# Side-chain substitutions in a minibinder against GDP-mannose pyrophosphatase

The target is a GDP-mannose pyrophosphatase from Bacteroidota.

Target sequence: MHWKVLNSEYLFNEPWLTIRKEKCELPDGRIMPAYYTLEYPNWVSAFALTKEGEVVMVKQYRHGLGVVSTELPGGVVDKGETPERAIARELMEETGYTFESFEFIGKLCANPATSNNYMHMFIAREGIKVDKQKLDDTEDIEVVIYSIEEVKQLIRENKIVQALHSASIFYALERLGILKY

Starting binder sequence: EREVMLESLREGVRKLKSKGLLDPSDDEDELVSLIEDAMNNGKGSLVGSTENEDYDGDMFDFTTPSGKKILLNVAYNKKTHNVFLGALPKEQ

The predicted pose of the binder on its target:
């Protein structure tokens, strides 16, 4: 049921906006004259537990929605970097925590009809704080520590608006045995 | 003191081996020696370094005695001389 790409061109190819337009042939020979795909680097996020059992989260302004969003720490997987190295790096940079272990718990695509990337999701365990945040000049990120019960309440109150982070929290709570289907 | 640090490092190695984060078949004494060497002389393998009043925190590209490549987190407590170890599993 895969389609055949007959022609492909980039409408935008900028550092944070990459859009390609494709003409495709469906398996039955019909032609899709234009199909548009957004290209992104892969992402990582972590449900990051301190050694005290609390959750390290961040607050950050997100201009697309125009809100300060409460989110899991994480970021972009750099070129040539594995998701595992990326999550360790991003946690240190954004939160100043180091962790005993990272467990991969899944990967999700926000919209597979139009986007080509995954967010790789992790549980990070036994975190200790070893620095203040090290942010680049364009980042203004606040570290916030929540109990697991407080995180569950944020979900109940619809305070976590990042869809993939919401999914990651559910994956993590189920993996930890805290939430069951 | 170095004696306290080495005892703590050995306990950290045992903990990670028991959890499968380090290979249980790797020699404990060899692991301790390699990690101490990384802490003292490992600028070529250092991925990141940070510190605060209580801790020095380092991340190393580390090759185990069995040849596995991992990311090793080492946090040294400057007041107690205890060592905290973390390891990411081998990628791919």
């Amino acid at each position: 049921m895969h389609w055949k790409v007959l022609n492909s061109e980039y409408l935008f190819n900028e550092p944070w906006l990459t859009i390609r337009k494709e003409k495709c042939e469906l398996p039955d020979g019909r032609i899709m004259p234009a199909y548009y795909t957004l290209e992104y680097p892969n992402w990582v996020s972590a449900f990051a537990l301190t050694k005290e059992g609390e959750v390290v989260m961040v607050k950050q302004y997100r201009h697309g929605l125009g809100v300060v969003s409460t989110e899991l720490p994480g970021g972009v997987v750099d070129k040539g970097e594995t998701p595992e190295r990326a999550i360790a790096r991003e946690l240190m940079e954004e939160t100043g925590y180091t962790f005993e272990s990272f467990e991969f718990i899944g990967k999700l695509c926000a919209n597979p009809a139009t986007s080509n990337n995954y967010m790789h999701m992790f549980i990070a365990r036994e975190g200790i704080k070893v620095d203040k945040q090290k942010l680049d000049d364009t980042e203004d990120i606040e570290v916030v520590i929540y109990s697991i019960e407080e995180v569950k309440q944020l979900i109940r109150e619809n305070k976590i608006v990042q869809a993939l982070h919401s999914a990651s929290i559910f994956y993590a709570l189920e993996r930890l045995g805290i939430l069951k289907y | 003191e170095r004696e306290v640090m080495l005892e703590s490092l050995r306990e950290g190695v045992r903990k990670l081996k028991s959890k499968g984060l380090l290979d249980p078949s790797d020699d404990e004494d060899e692991l301790v020696s390699l990690i101490e060497d990384a802490m003292n002389n490992g600028k070529g393998s250092l991925v990141g370094s940070t510190e605060n009043e209580d801790y020095d925190g380092d991340m190393f590209d580390f090759t185990t005695p069995s040849g596995k490549k991992i990311l090793l987190n080492v946090a040294y407590n400057k007041k107690t001389h205890n060592v905290f170890l973390g390891a990411l599993p081998k990628e791919q």

All structures and outcomes described here are computed predictions, and none has been measured in the laboratory.

## T to S at position 50

In the binder's first strand, T50 rests against target M92, V130 and D131 and hydrogen-bonds to D131. Following its mutation to serine, the binder is predicted to bind about as tightly as the starting design, which remains the baseline. S50 keeps the packing with M92 and D131 but loses V130 and the hydrogen bond, while binder K15 comes near the like-charged target K51. The lost contacts appear to contribute little.

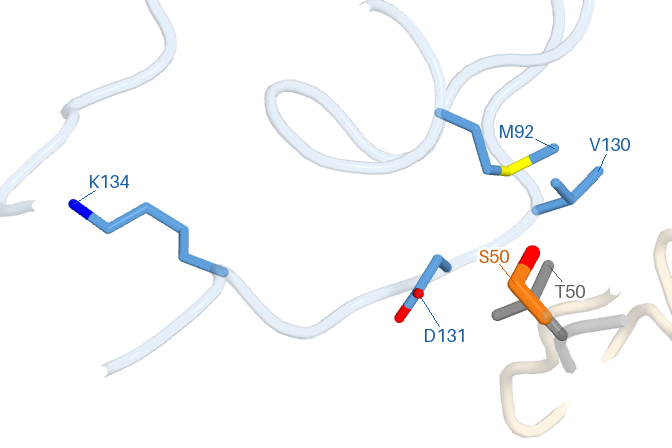
T to S at position 50, with the old side chain in gray, the new one in orange, and target M92, V130, D131 and K134 in blue. Dashes in these pictures mark polar contacts in a single prediction; the discussion ignores those that don't recur across predictions.

## G to H at position 86 and P to I at position 89

Both positions lie in the binder's fourth strand, where G86 grazes target F99 and E100, and P89 grazes target F102. After the two mutations, the binder is expected to hold the target more loosely than the baseline does, and neither is kept. No reliable bound pose emerges. Added bulk may crowd this strand against the target, although the two effects cannot be separated.

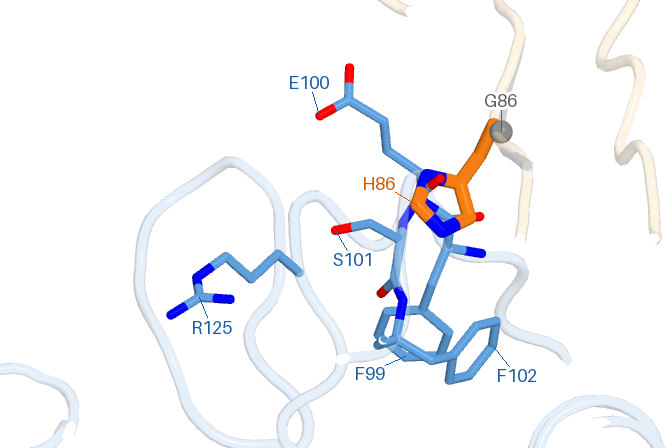
G to H at position 86, overlaid on the earlier design's pose, with target F99, E100, S101 and F102.

## K to Y at position 15

K15, in the binder's first helix, forms a salt bridge with target E100. The tyrosine variant, set against the baseline, is a weaker binder in the prediction and is dropped. It cannot be placed on the target with confidence, so its contacts are unknown. A neutral ring cannot replace the charge pairing with E100, which plausibly accounts for the loss.

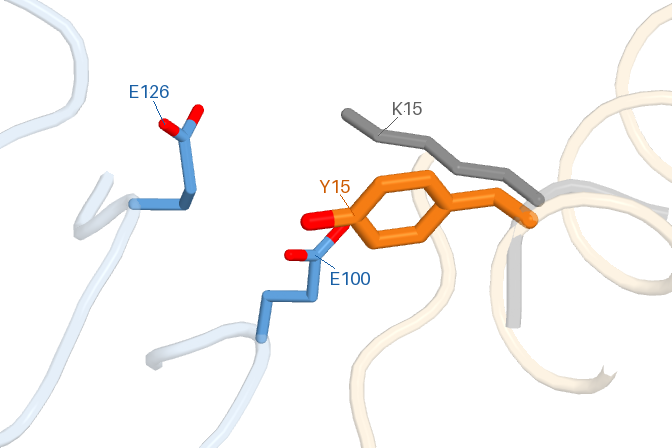
K to Y at position 15, overlaid on the earlier design's pose, with target E100 and E126.

## M to V at position 59 and L to W at position 71

Binder M59, in the second strand, lightly contacts target A88, while binder L71, in the third, just reaches target R85 and A88. Following both mutations, the binder is predicted to bind less tightly, and the baseline stands. The bound arrangement is uncertain. Tryptophan may be too large to fit against the target helix, or valine too short to reach it, but this design isolates neither.

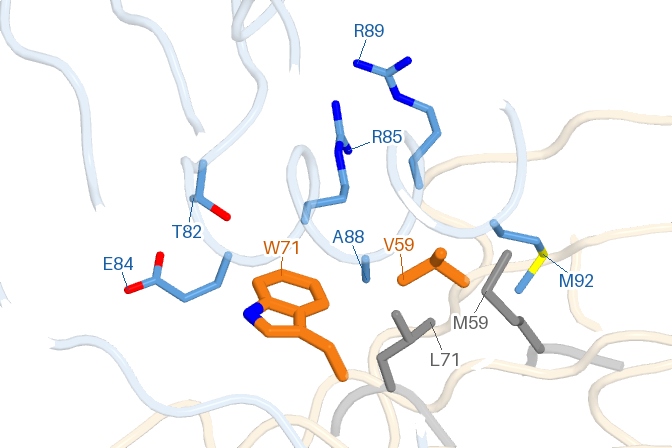
M to V at position 59 and L to W at position 71, with target E84, R85, A88, R89 and M92.

## N to S at position 52

N52 sits in a binder loop, in marginal contact with target K129, V130 and D131. After mutation to serine, the modelled binder holds the target far more tightly than the baseline does, and it becomes the new baseline. S52 hydrogen-bonds to the backbone of V130 and packs against D131; elsewhere, binder K19 gains packing with target E100. The shorter side chain probably places its hydroxyl at a distance from the target backbone that the asparagine amide cannot easily match.

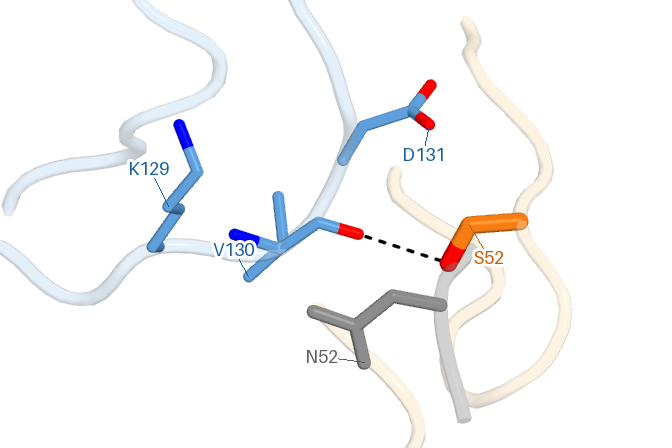
N to S at position 52, with target K129, V130 and D131.

## K to L at position 90

K90, in the loop after the binder's fourth strand, lies near the positive charge of target R85. Set against the baseline, the leucine variant is a stronger predicted binder, and the mutation is carried forward. L90 only brushes target T82, E84 and R85, and binder L71 loses its packing with R85 in this model. The gain therefore seems to come from relieving repulsion more than from adding contact.

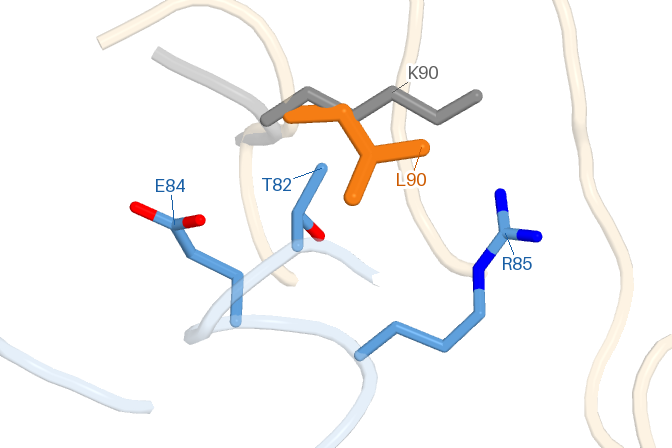
K to L at position 90, with target T82, E84 and R85.

## G to Y at position 48

G48, in the binder's first strand, makes no consistent contact with the target. Following mutation to tyrosine, the binder is expected to bind more tightly, and this design becomes the baseline. Y48 lies against R89, M92 and E93 of the target helix. Its ring likely fills space that glycine leaves empty, covering the methionine and the aliphatic stems of the two charged residues.

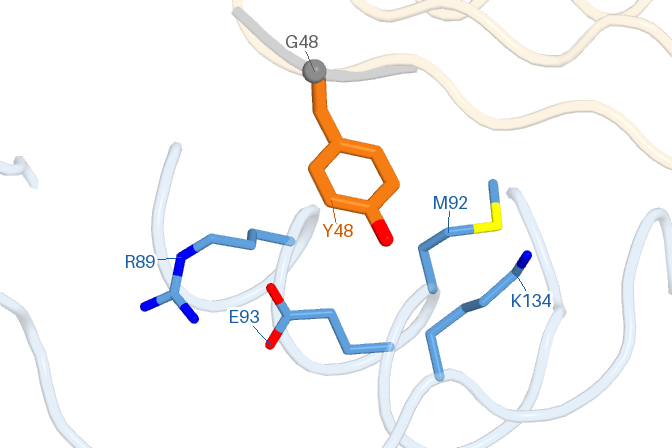
G to Y at position 48, with target R89, M92, E93 and K134.

## A to H at position 87

A87, in the binder's fourth strand, shares a backbone-to-backbone hydrogen bond with target E100. After mutation to histidine, the binder is predicted to hold on far more loosely than the baseline does, so alanine stays. H87 retains the hydrogen bond, leaving the loss unexplained by the contacts. One possibility is that the larger, more polar side chain fits poorly within the binder itself.

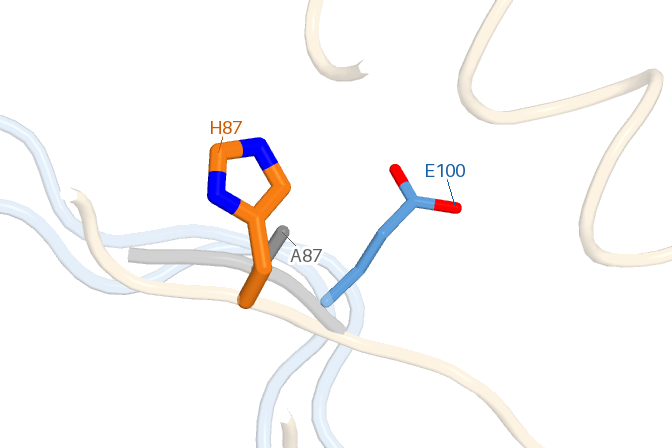
A to H at position 87, with target E100.

## K to R at position 15 and M to I at position 59

In the baseline, binder K15 packs against target E100 and forms salt bridges with E100 and E126, while binder M59 contacts target A88 and M92. The double variant is computed to be a stronger binder than the baseline, and both mutations are retained. R15 and I59 keep the same partners, so the contacts do not reveal which matters. Arginine may span the two carboxylates more effectively, and the β-branched isoleucine may favor the strand conformation.

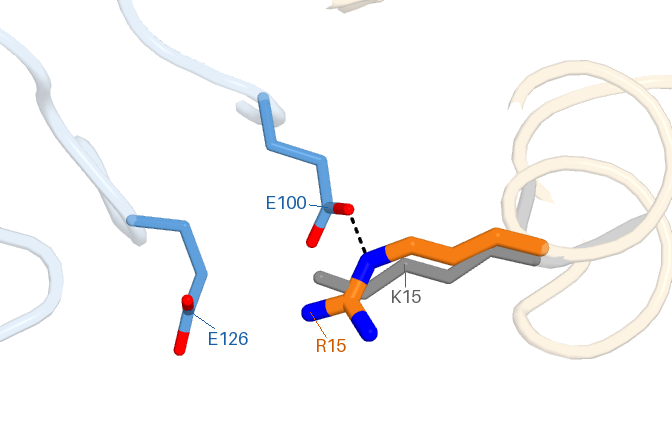
K to R at position 15, with target E100 and E126.

## E to K at position 91

E91, in the binder's terminal loop, lies close to the like-charged target E84. Following mutation to lysine, the binder is predicted to bind about as tightly as the baseline, which is unchanged. K91 forms no lasting contact with the target. A residue this near the chain end may be too mobile for either charge to matter much.

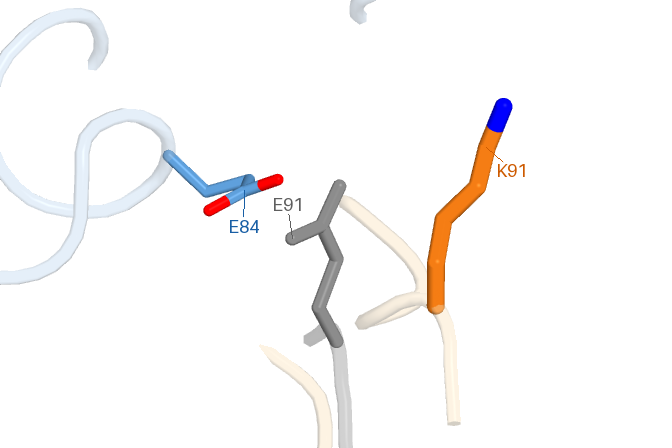
E to K at position 91, with target E84.

## L to V at position 88

L88, in the binder's fourth strand, sits against target E84 and F102. After mutation to valine, the modelled binder holds on about as tightly as the baseline does, and leucine is kept. V88 reaches both of the same residues, suggesting that a somewhat smaller aliphatic group suffices beside the phenylalanine ring.

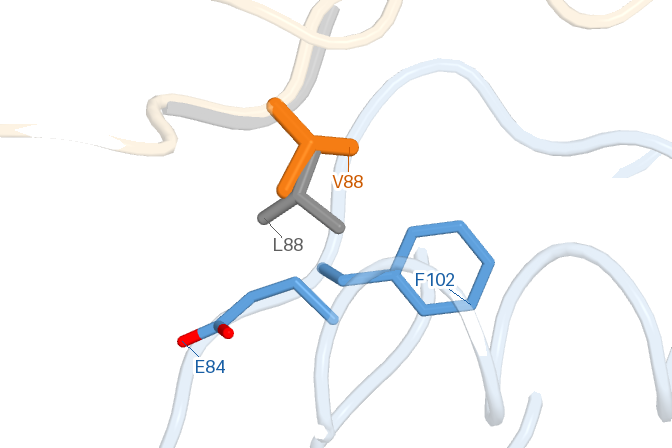
L to V at position 88, with target E84 and F102.

## F to E at position 84

Binder F84, also in the fourth strand, covers target T98, F99, E100 and I128. Compared with the baseline, the glutamate variant is a weaker predicted binder and is set aside. The glutamate forms a salt bridge with target K51 but retains only I128 among the former partners, and binder K19 loses its packing with E100. One new ion pair apparently does not compensate for broad aromatic contact.

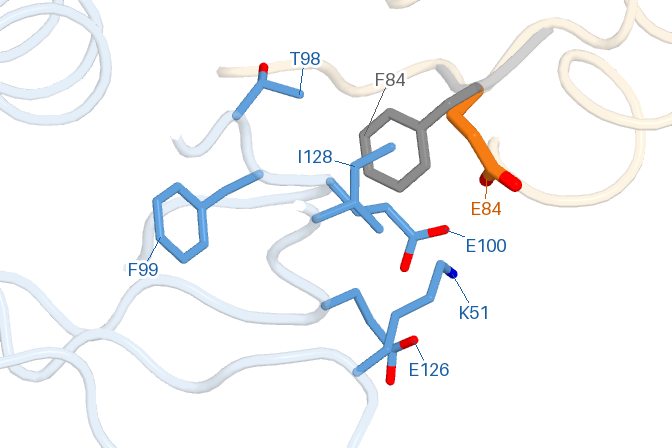
F to E at position 84, with target K51, T98, F99, E100 and I128.

## R to Y at position 15

R15, in the binder's first helix, rests on target E100 and pairs its charge with both E100 and E126. Following mutation to tyrosine, the binder is expected to bind less tightly, so arginine remains. Y15 packs against E100 and hydrogen-bonds to it, but both salt bridges disappear. Binder L16 and K19 also lose their E100 contacts, including the K19 salt bridge. Together with the earlier tyrosine design, this suggests that the acidic patch prefers a cation.

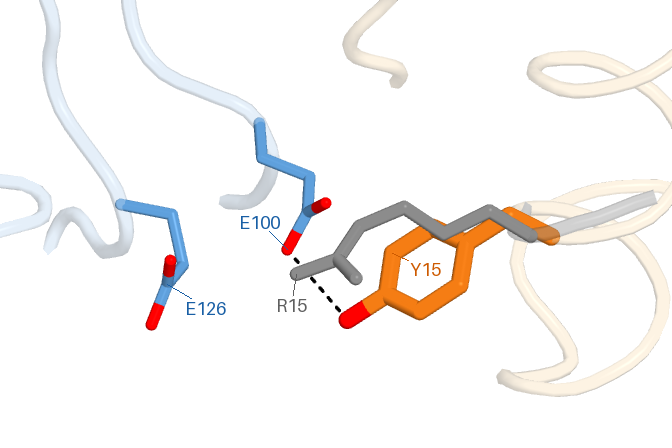
R to Y at position 15, with target E100 and E126.

## L to Y at position 85

L85, in the binder's fourth strand, makes only glancing contact with target E100. After mutation to tyrosine, the binder is predicted to hold the target much more loosely than the baseline does, and the mutation is discarded. Y85 remains just as peripheral, but binder R15 loses its packing with E100 and its salt bridge to target E126. The effect is probably indirect, with the larger ring perhaps displacing the helix that carries R15.

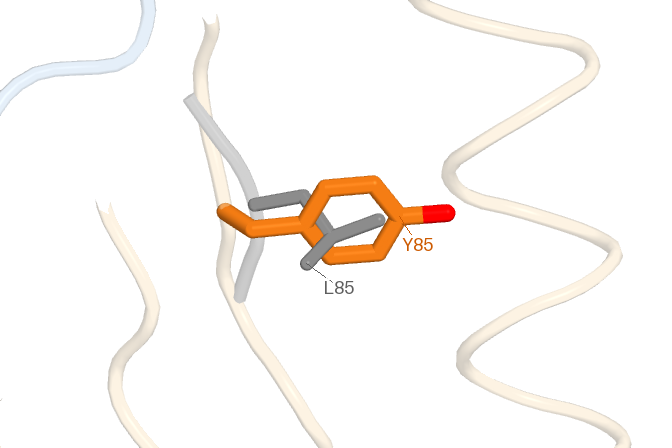
L to Y at position 85, with no target residue near enough to be drawn.

## E to N at position 91

Binder E91 still places its negative charge near target E84. The asparagine variant, set against the baseline, is an equivalent binder in the prediction and is not adopted. N91 has no stable target partner. Since neither reversing nor removing the charge makes an appreciable difference, any repulsion here is likely weak.

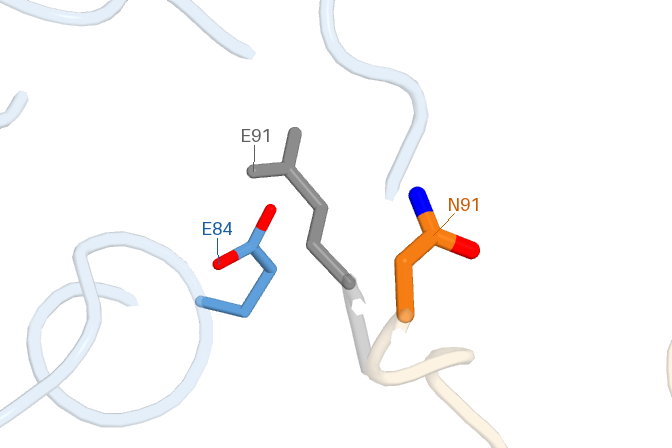
E to N at position 91, with target E84.

## Y to V at position 48 and Y to Q at position 55

Binder Y48 covers target R89, M92 and E93, and binder Y55, in the second strand, lies on target I128 and V130. Following both mutations, the binder is computed to bind less tightly than the baseline, so the tyrosines are kept. V48 still contacts R89 and M92 but misses E93, while Q55 retains only V130. Reduced packing is the likely cause, though it cannot be assigned to either position alone.

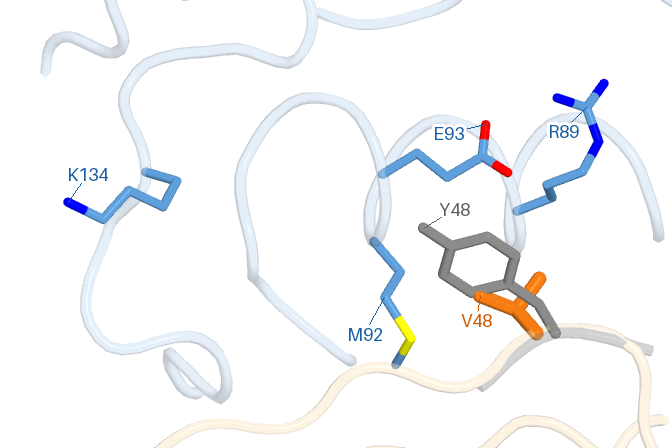
Y to V at position 48, with target R89, M92, E93 and K134.

## T to L at position 50

In the baseline, binder T50 contacts target M92 and D131 and hydrogen-bonds to the latter. After mutation to leucine, the binder is expected to hold on about as tightly as the baseline does, and threonine stays. L50 gives up the hydrogen bond, keeps both packing partners and extends to target K134. As with serine, the result suggests that this hydrogen bond is dispensable.

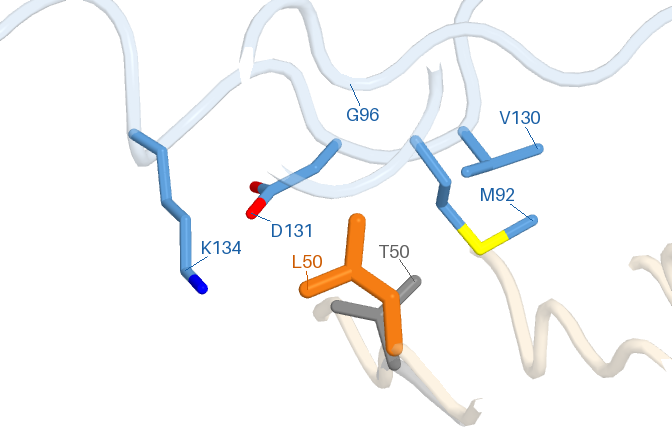
T to L at position 50, with target M92, V130, D131 and K134.

## The final design and the preferences of the target

The best design overall combines K to R at position 15, G to Y at position 48, N to S at position 52, M to I at position 59 and K to L at position 90. Its interface is modelled with confidence, and it is predicted to bind far more tightly than the starting design.

Final binder sequence: EREVMLESLREGVRRLKSKGLLDPSDDEDELVSLIEDAMNNGKGSLVYSTESEDYDGDIFDFTTPSGKKILLNVAYNKKTHNVFLGALPLEQ

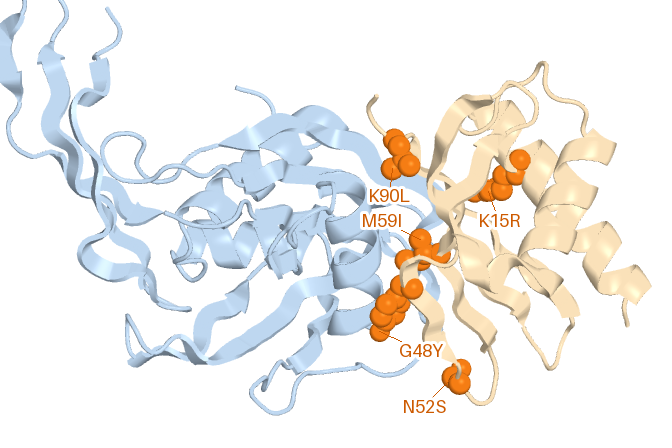
The final complex, with the target in pale blue, the binder in pale orange and the side chains that differ from the start as orange spheres.

The predictions favor a binder whose fourth strand meets the backbone of target E100 through a small residue, A87, with aromatic F84 covering target T98 to E100 and I128. They also favor a positive charge at binder position 15, facing target E100 and E126 and supported by binder K19. At binder position 52, the preference is for a short hydroxyl side chain that reaches the backbone of target V130, near the packing supplied by binder Y55. Along the target helix, the favored binder has an aromatic ring at position 48, a nonpolar residue at 59 and an uncharged one at 90, while its D61 forms a salt bridge with target R85.

Binder positions 50, 88 and 91 tolerate the substitutions examined. The predictions disfavor tyrosine at position 15, glutamate at 84 and, most strongly, bulky rings at 85 or 87. They also weigh against enlarging positions 86 and 89 together, pairing valine at 59 with tryptophan at 71, and replacing the tyrosines at both 48 and 55 with smaller residues.